Q: The target is Ribonuclease VapC, from Bacteria, and the binder is a 63-residue minibinder.

Target sequence: MSFVLDTDHCVAVLRGRLDVNRFVEPGAMLYITAITVSELIYGAHKSDRPEVHMAAIDELLAAVVVLPFDTSAARQTGQLKDGLRRAGLLPGEADLQIAGIVLSYGHTLVTHNRRHFERVPGLELVDWL

Starting binder: MKARKFSKKVRKFLIEYLERAVPAYREKIEELKKNGEDDIREMEFLKAQIKKFERQLKELSSQ

Predicted starting complex, target first:
């Protein structure tokens, strides 16, 4: 079983508030999405200490696998968007893209924003915060 | 001066994770080979990730 961390979980790791080892069994893998990388970098640039935050982000990126927004993720995102639009449940574009990436790999999304993702069919969710 | 990028607590968590994850990624590579699911580009990507993780584990452990 493999896990994709969202932005809030990555921040929690970086601040020492989340020990991933409490949740990750041997053989489980940790991923983040390129969308989350974008959000982390934006947050660092807006912060009071951009250089410190960017260095910490780089150290985290060296310890995880970054999942791209590739053609498979794009197909999933497009199909998901149509289904959620018809249901009146369309979330923000970043959330759609994260869901599309996670669905294309069949992993579990780790998020504190359950309301953003609970309507996505077939997406497994956990919250470690 | 190099600012500490991680607290000692965060560094400890990541070291523990990487010490478990590197063998798991290696086992995944062997599983893919046995099942005939070993595309060359995918295998090179996974091997590159393992090298990245081993390098990071060394860096974190030396701090």
């Amino acid at each position: 079983m493999s896990f994709v961390l969202d932005t809030d979980h990555c921040v929690a790791v970086l601040r020492g508030r989340l020990d991933v080892n409490r949740f990750v069994e041997p053989g489980a893998m940790l991923y983040i999405t390129a969308i989350t990388v974008s959000e982390l970098i934006y947050g660092a640039h807006k912060s009071d200490r951009p250089e410190v935050h960017m260095a910490a982000i780089d150290e985290l990126l060296a310890a995880v696998v970054v999942l791209p927004f590739d053609t498979s993720a794009a197909r999933q995102t497009g199909q998901l968007k149509d289904g959620l639009r018809r249901a009146g449940l369309l979330p923000g574009e970043a959330d759609l893209q994260i869901a599309g990436i996670v669905l294309s790999y069949g992993h579990t999304l780790v998020t504190h924003n359950r309301r953003h993702f609970e309507r996505v069919p077939g997406l497994e969710l956990v919250d470690w915060l | 001066m190099k600012a500490r990028k991680f607290s000692k607590k965060v560094r400890k968590f990541l070291i523990e994770y990487l010490e478990r994850a590197v063998p798991a990624y290696r086992e995944k590579i062997e599983e893919l080979k046995k099942n005939g699911e070993d595309d060359i580009r995918e295998m090179e990507f996974l091997k590159a990730q393992i090298k990245k993780f081993e390098r990071q584990l060394k860096e974190l452990s030396s701090q």

Everything said here about structure or binding is computed by a structure prediction model, and no experiment has tested it. The starting binder is the first parent. What happens when K5E, E16L and R20A go in together?

A: The set is predicted to bind far worse, so the parent stays. In the parent, R20 on the binder's first helix hydrogen-bonds to target N21 and to the backbone of target V24, and lies against target P26. E16, on the same helix, rests on target N21 but sits near target D19, a like charge. K5, in the leading loop, has no steady target contact. With the replacements, the model settles on no reliable placement, so there are no new contacts to compare. Alanine is too short and nonpolar to replace arginine's hydrogen bonds, which may contribute, but the three changes can't be separated.

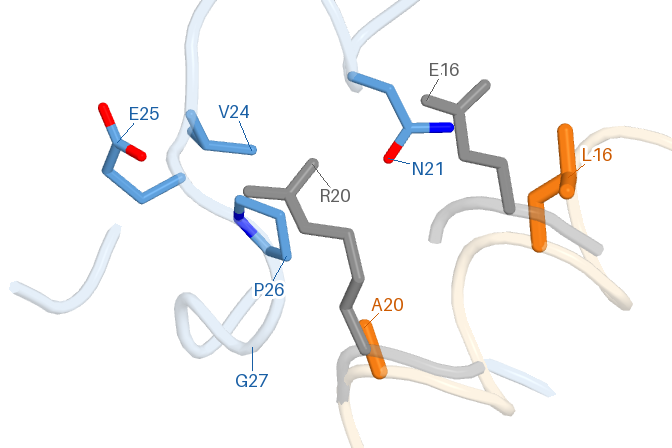
Close-up of R20A and E16L, with the old side chains gray, the new ones orange, and target residues N21, V24, E25, P26 and G27 blue. Dashes in these pictures mark polar contacts in a single prediction; the discussion ignores those that don't recur across predictions.

Q: Next, the binder's L14 becomes phenylalanine, also on the first helix. What does L14F do?

A: It scores above the parent. L14 only grazes target A63, whereas F14 rests against target V13, L60 and A63. F6, in the binder's loop, also gains a backbone hydrogen bond to target E59. A larger aromatic side chain probably covers more of this greasy patch. L14F is carried forward into the new parent.

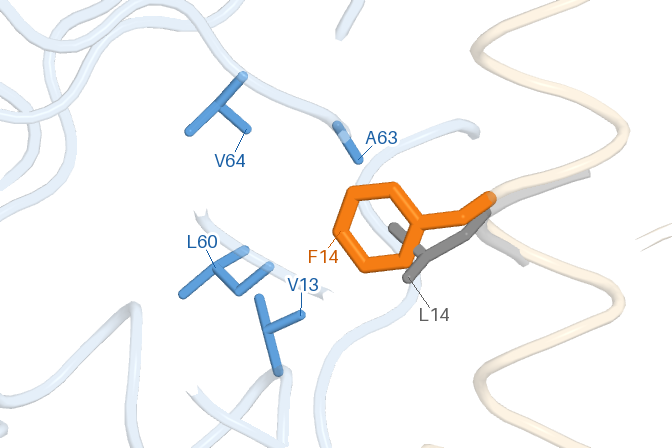
Close-up of L14F with target residues V13, L60, A63 and V64.

Q: Y17F removes a single hydroxyl from the binder's first helix. How does that fare?

A: The predicted effect is negative, and the parent is kept. Y17's side chain hydrogen-bonds to the backbone of target L30 and packs against L30 itself, while its own backbone hydrogen-bonds to target N21. F17 keeps the packing on L30 and adds target V20, but both hydrogen bonds are gone. Phenylalanine has no hydroxyl, so the lost side-chain bond is a likely part of the cost.

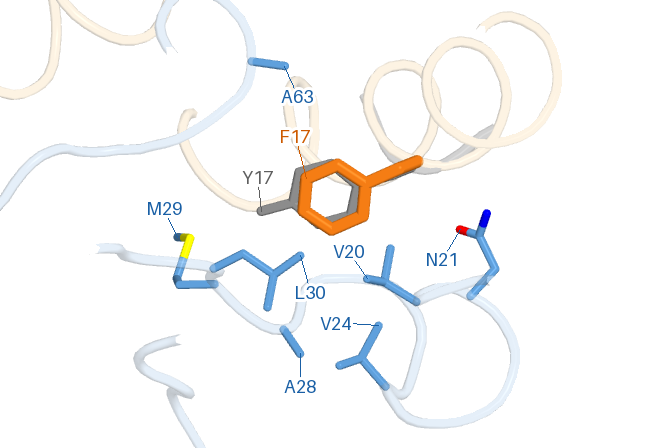
Close-up of Y17F with target residues V20, N21, V24, A28, M29, L30 and A63.

Q: Now two replacements arrive together: L18Y on the first helix and Q49R on the second. What is the result?

A: The pair is predicted to stabilize the complex. L18 touches only target A63; Y18 keeps that contact, packs on target E59, and hydrogen-bonds to both its side chain and its backbone. On the other helix, Q49 lies on target V65, while R49 moves to target M29 and hydrogen-bonds to the backbone of target A63. There are losses too: F6 gives up target L14, L60 and its backbone bond to E59, though it gains A56. F13 picks up target V13 and V20. The new polar groups plausibly help, but the step doesn't show which replacement matters more. Both are carried forward.

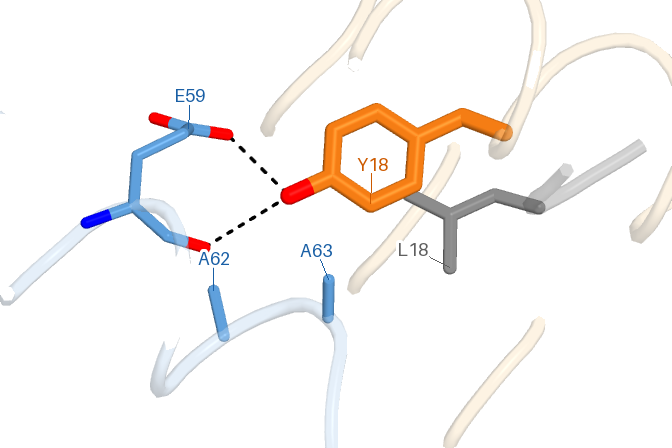
Close-up of L18Y with target residues E59, A62 and A63.

Q: The next step changes three phenylalanines: F13V, F14N and F45I. What do the predictions say?

A: This set is predicted to be harmful, by a large margin, and the parent stays. F13 packs on target V13, D19, V20 and N21, with a backbone hydrogen bond to N21. F14 covers target E59, L60 and A63, and F45, on the second helix, touches target M29. The changed binder has no dependable modelled pose. Losing three aromatic side chains at once, one of them to polar asparagine, may strip away too much packing, but no single culprit is isolated.

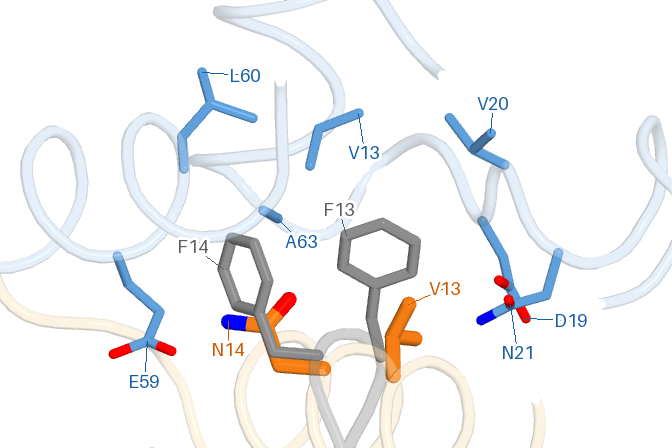
Close-up of F13V and F14N, the variant laid onto the earlier design's pose, with target residues V13, D19, V20, N21, E59, L60 and A63.

Q: What about V10G, E16L and Y17V, all on the first helix?

A: They are predicted to bind far worse together, and none is kept. V10 packs on target L14. E16 now forms a salt bridge with target R22 and touches target N21, although target D19 is still an unfavorable neighbor. Y17 hydrogen-bonds to the backbone of target A28 and packs on target L30 and A63. The model can't place the variant with confidence. Glycine and valine offer less to pack with, and leucine can't form a salt bridge; any of these losses could contribute.

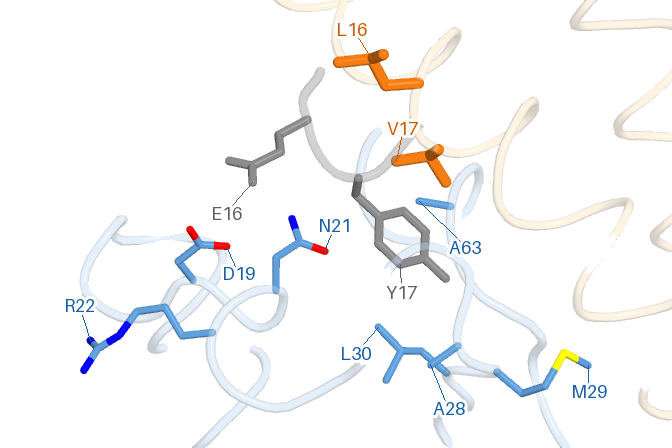
Close-up of Y17V and E16L with target residues D19, N21, R22, A28, M29, L30 and A63.

Q: L60Q sits near the end of the binder's second helix. Does a polar side chain work there?

A: It scores below the parent and is dropped. L60 packs on target E59; Q60 hardly meets it. Elsewhere, F13 trades target V13, V20 and N21 for G16 and L18, while Y17 gains a backbone hydrogen bond to N21. Glutamine is more polar than leucine and may rest less well here, but the shift around F13 could matter as well.

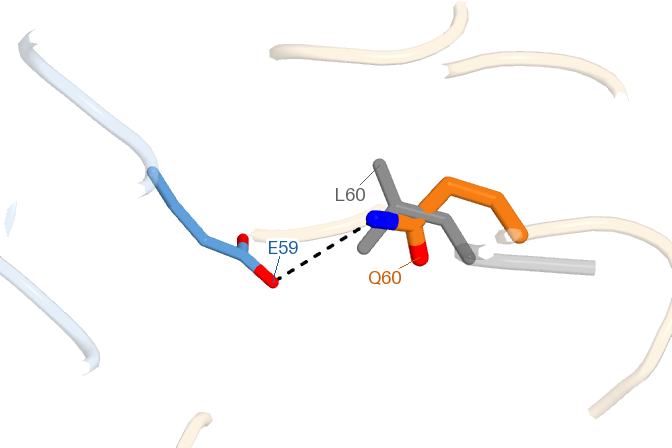
Close-up of L60Q with target residue E59.

Q: Then three tyrosines go in at once: F6Y, F14Y and E16Y. How do they do?

A: The predicted effect is strongly negative, so the parent is unchanged. F6 packs on target A56 and E59, F14 on target E59, L60 and A63, and E16 holds its salt bridge to target R22 beside N21. No trustworthy pose emerges for the variant. Tyrosine can't replace glutamate's charge, and two added hydroxyls must fit where phenylalanine packs. Either could hurt, and the step can't tell them apart.

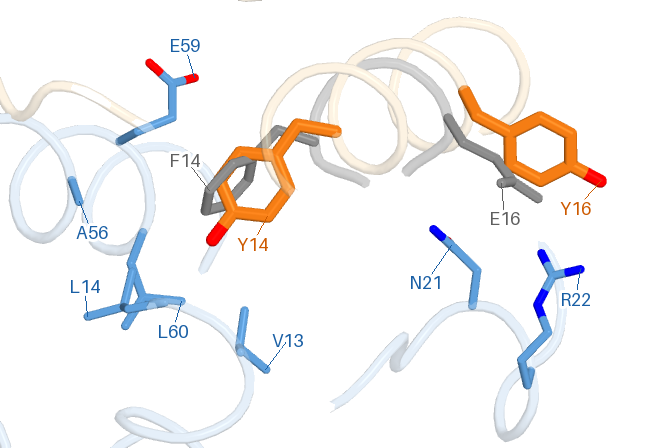
Close-up of F14Y and E16Y, the variant laid onto the earlier design's pose, with target residues V13, L14, N21, R22, A56, E59 and L60.

Q: On the second helix, K52F comes with L60I. What follows?

A: The pair scores far below the parent and is rejected. K52 hydrogen-bonds to the backbone of target A62 and packs on it; F52 keeps only the packing. I60 loses the steady contact that L60 has with target E59. F6 gains target L60 and a backbone bond to E59, but F13 again leaves target V13, V20 and N21, picking up G16. Phenylalanine can't supply lysine's hydrogen bond, a plausible part of the loss, though L60I is mixed in.

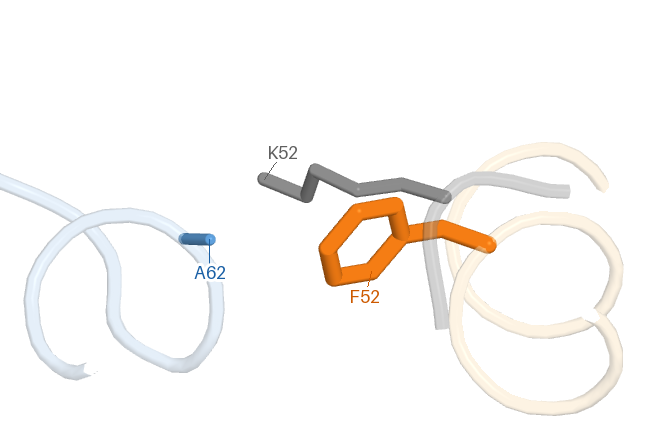
Close-up of K52F with target residue A62.

Q: Y17D and R49K are tried together, one on each helix. Where does that lead?

A: To a much worse predicted complex, and the parent holds. Y17 gives up its aromatic packing on target L30 and A63 and its bond to the backbone of target A28. R49 starts out packed on target M29 and bonded to the backbone of target A63. The modelled interface is too uncertain to show what replaces these contacts. A small charged aspartate is a poor match for a greasy contact, so Y17D is the likelier suspect, but it is not tested alone.

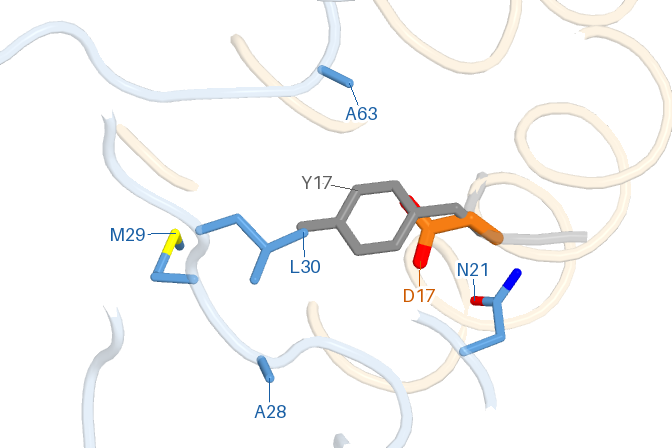
Close-up of Y17D, the variant laid onto the earlier design's pose, with target residues N21, A28, M29, L30 and A63.

Q: F6S in the loop is paired with A21P in the first helix. What is the outcome?

A: The pair is predicted to destabilize the complex severely, and the parent remains. F6 lies on target A56 and E59, while A21 just grazes target G27. The variant has no pose worth reading contacts from. Proline tends to disrupt a helix, and serine is too small to pack as phenylalanine does. Both are reasonable explanations, with no way to divide the blame.

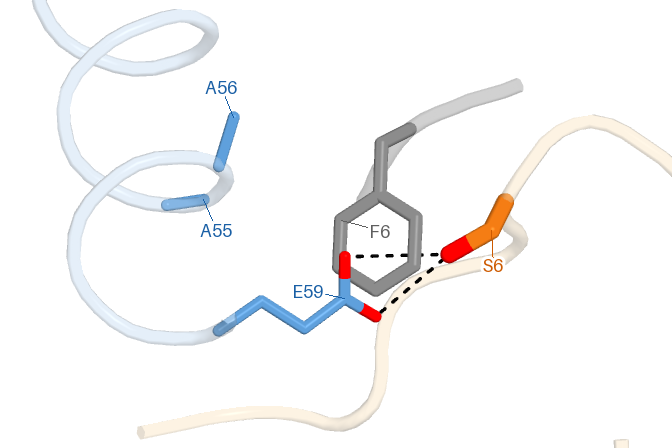
Close-up of F6S with target residues A55, A56 and E59.

Q: Three replacements come next: F6L, F13N and Q56R. Do they help or hurt?

A: Together they are predicted to be helpful, scoring above the parent. L6 keeps the packing on target A56 and E59. N13 still touches target D19 and keeps its backbone hydrogen bond to target N21, but loses the packing on V13, V20 and N21. On the second helix, Q56 hydrogen-bonds to target E59; R56 turns this into a salt bridge and stays packed on target A62. Y17 also gains a backbone bond to N21. Opposite charges at R56 and E59 offer a sensible reason for the gain, but it belongs to the set. All three are carried forward.

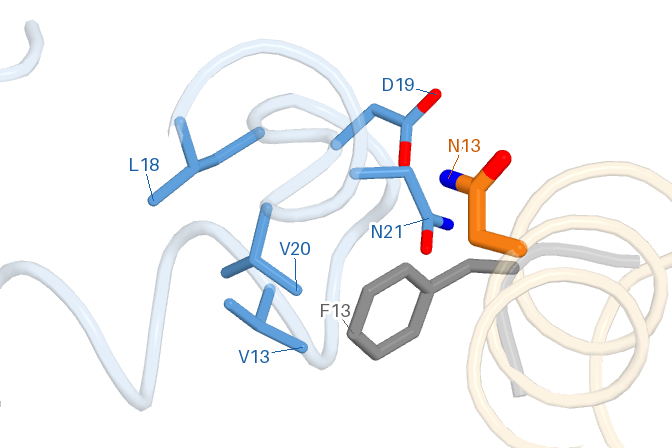
Close-up of F13N with target residues V13, L18, D19, V20 and N21.

Q: E16Q then removes a charge from the first helix. What changes?

A: Very little: it scores level with the parent, which is retained. Q16 still packs on target N21 but loses the salt bridge to target R22. It also removes the like charge near target D19. One favorable and one unfavorable charge effect disappear together, so they may roughly cancel.

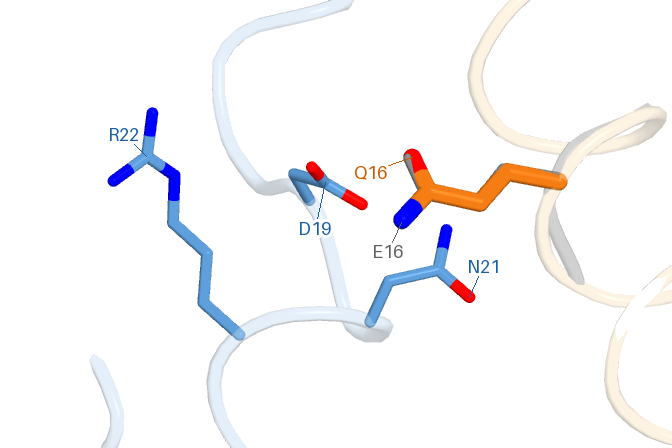
Close-up of E16Q with target residues D19, N21 and R22.

Q: What about R49L, on the second helix?

A: It is predicted to be harmless, neither better nor worse to any clear degree, and the parent stays. L49 keeps the packing on target M29 but loses the hydrogen bond to the backbone of target A63. Y17 gains a contact with target V20. Leucine suits greasy M29, which may offset the lost polar contact.

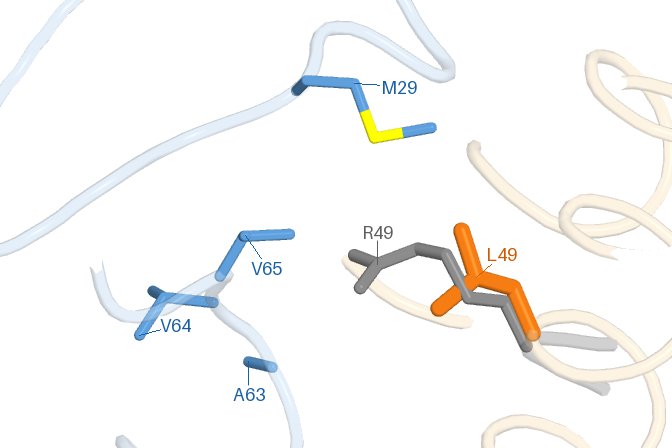
Close-up of R49L with target residues M29, A63, V64 and V65.

Q: R4S and K47E alter the loop and the second helix. Does either matter?

A: Not visibly: the pair comes out even with the parent and isn't adopted. R4 sits near the binder's own R49, a like charge, and S4 relieves that. Neither S4 nor E47 has a steady target contact, and K47 had none either. With nothing touching the target, a neutral result is unsurprising.

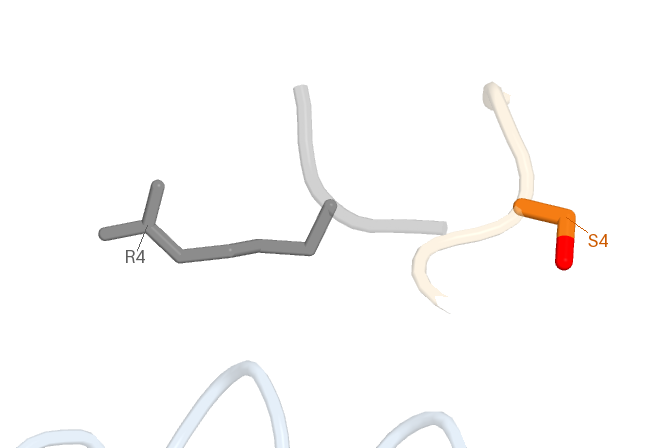
Close-up of R4S, the old binder laid onto the new pose, with no target residue close enough to be drawn.

Q: Y18L and L60K both change the binder's surroundings of target E59. How does this step score?

A: Far below the parent, so neither is kept. Y18 packs on target E59 and A63 and hydrogen-bonds to E59's side chain and backbone; L18 keeps only A63. K60 exchanges L60's packing on E59 for a salt bridge. F14 gains target L14, while K9 loses its packing on target G16. Leucine can't make tyrosine's hydrogen bonds, and the new salt bridge evidently doesn't make up the overall loss, though the two effects aren't separated.

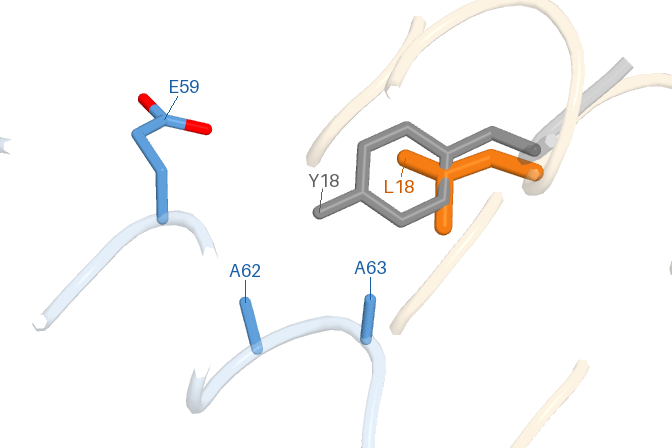
Close-up of Y18L with target residues E59, A62 and A63.

Q: Which design stands at the end?

A: The parent carrying F6L, F13N, L14F, L18Y, Q49R and Q56R. It is predicted to bind far better than the starting binder.

Final binder: MKARKLSKKVRKNFIEYYERAVPAYREKIEELKKNGEDDIREMEFLKARIKKFERRLKELSSQ

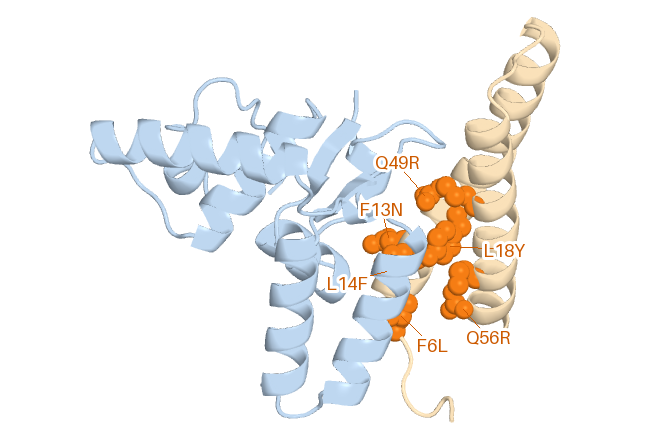
The whole final complex, with the target pale blue, the binder pale orange, and the side chains that differ from the start shown as orange spheres.

Q: So what does this target want from a binder?

A: The predictions favor a first helix that mixes aromatic packing with well-placed polar groups. Position 14 favors phenylalanine over leucine against target V13, L60 and A63. Position 17 favors tyrosine: losing only its hydroxyl already costs something. Position 18 seems to want tyrosine, for target E59, although it is never tested alone.

Around E59, position 56 appears to suit a positive charge, and position 60 favors leucine over glutamine. Isoleucine and lysine at 60 appear only in poor combinations. Lysine at 52 and arginine at 20 make hydrogen bonds that look worth keeping, again without isolated proof.

Other positions are more forgiving. Position 6 accepts leucine, and 13 accepts asparagine, within a winning set. Position 16 tolerates glutamine, and 49 tolerates leucine. Positions 4 and 47 seem free to vary.

What to avoid is stripping several contacts from the first helix at once, or putting proline within it. A new charge near E59 is no guarantee either: what it displaces counts too.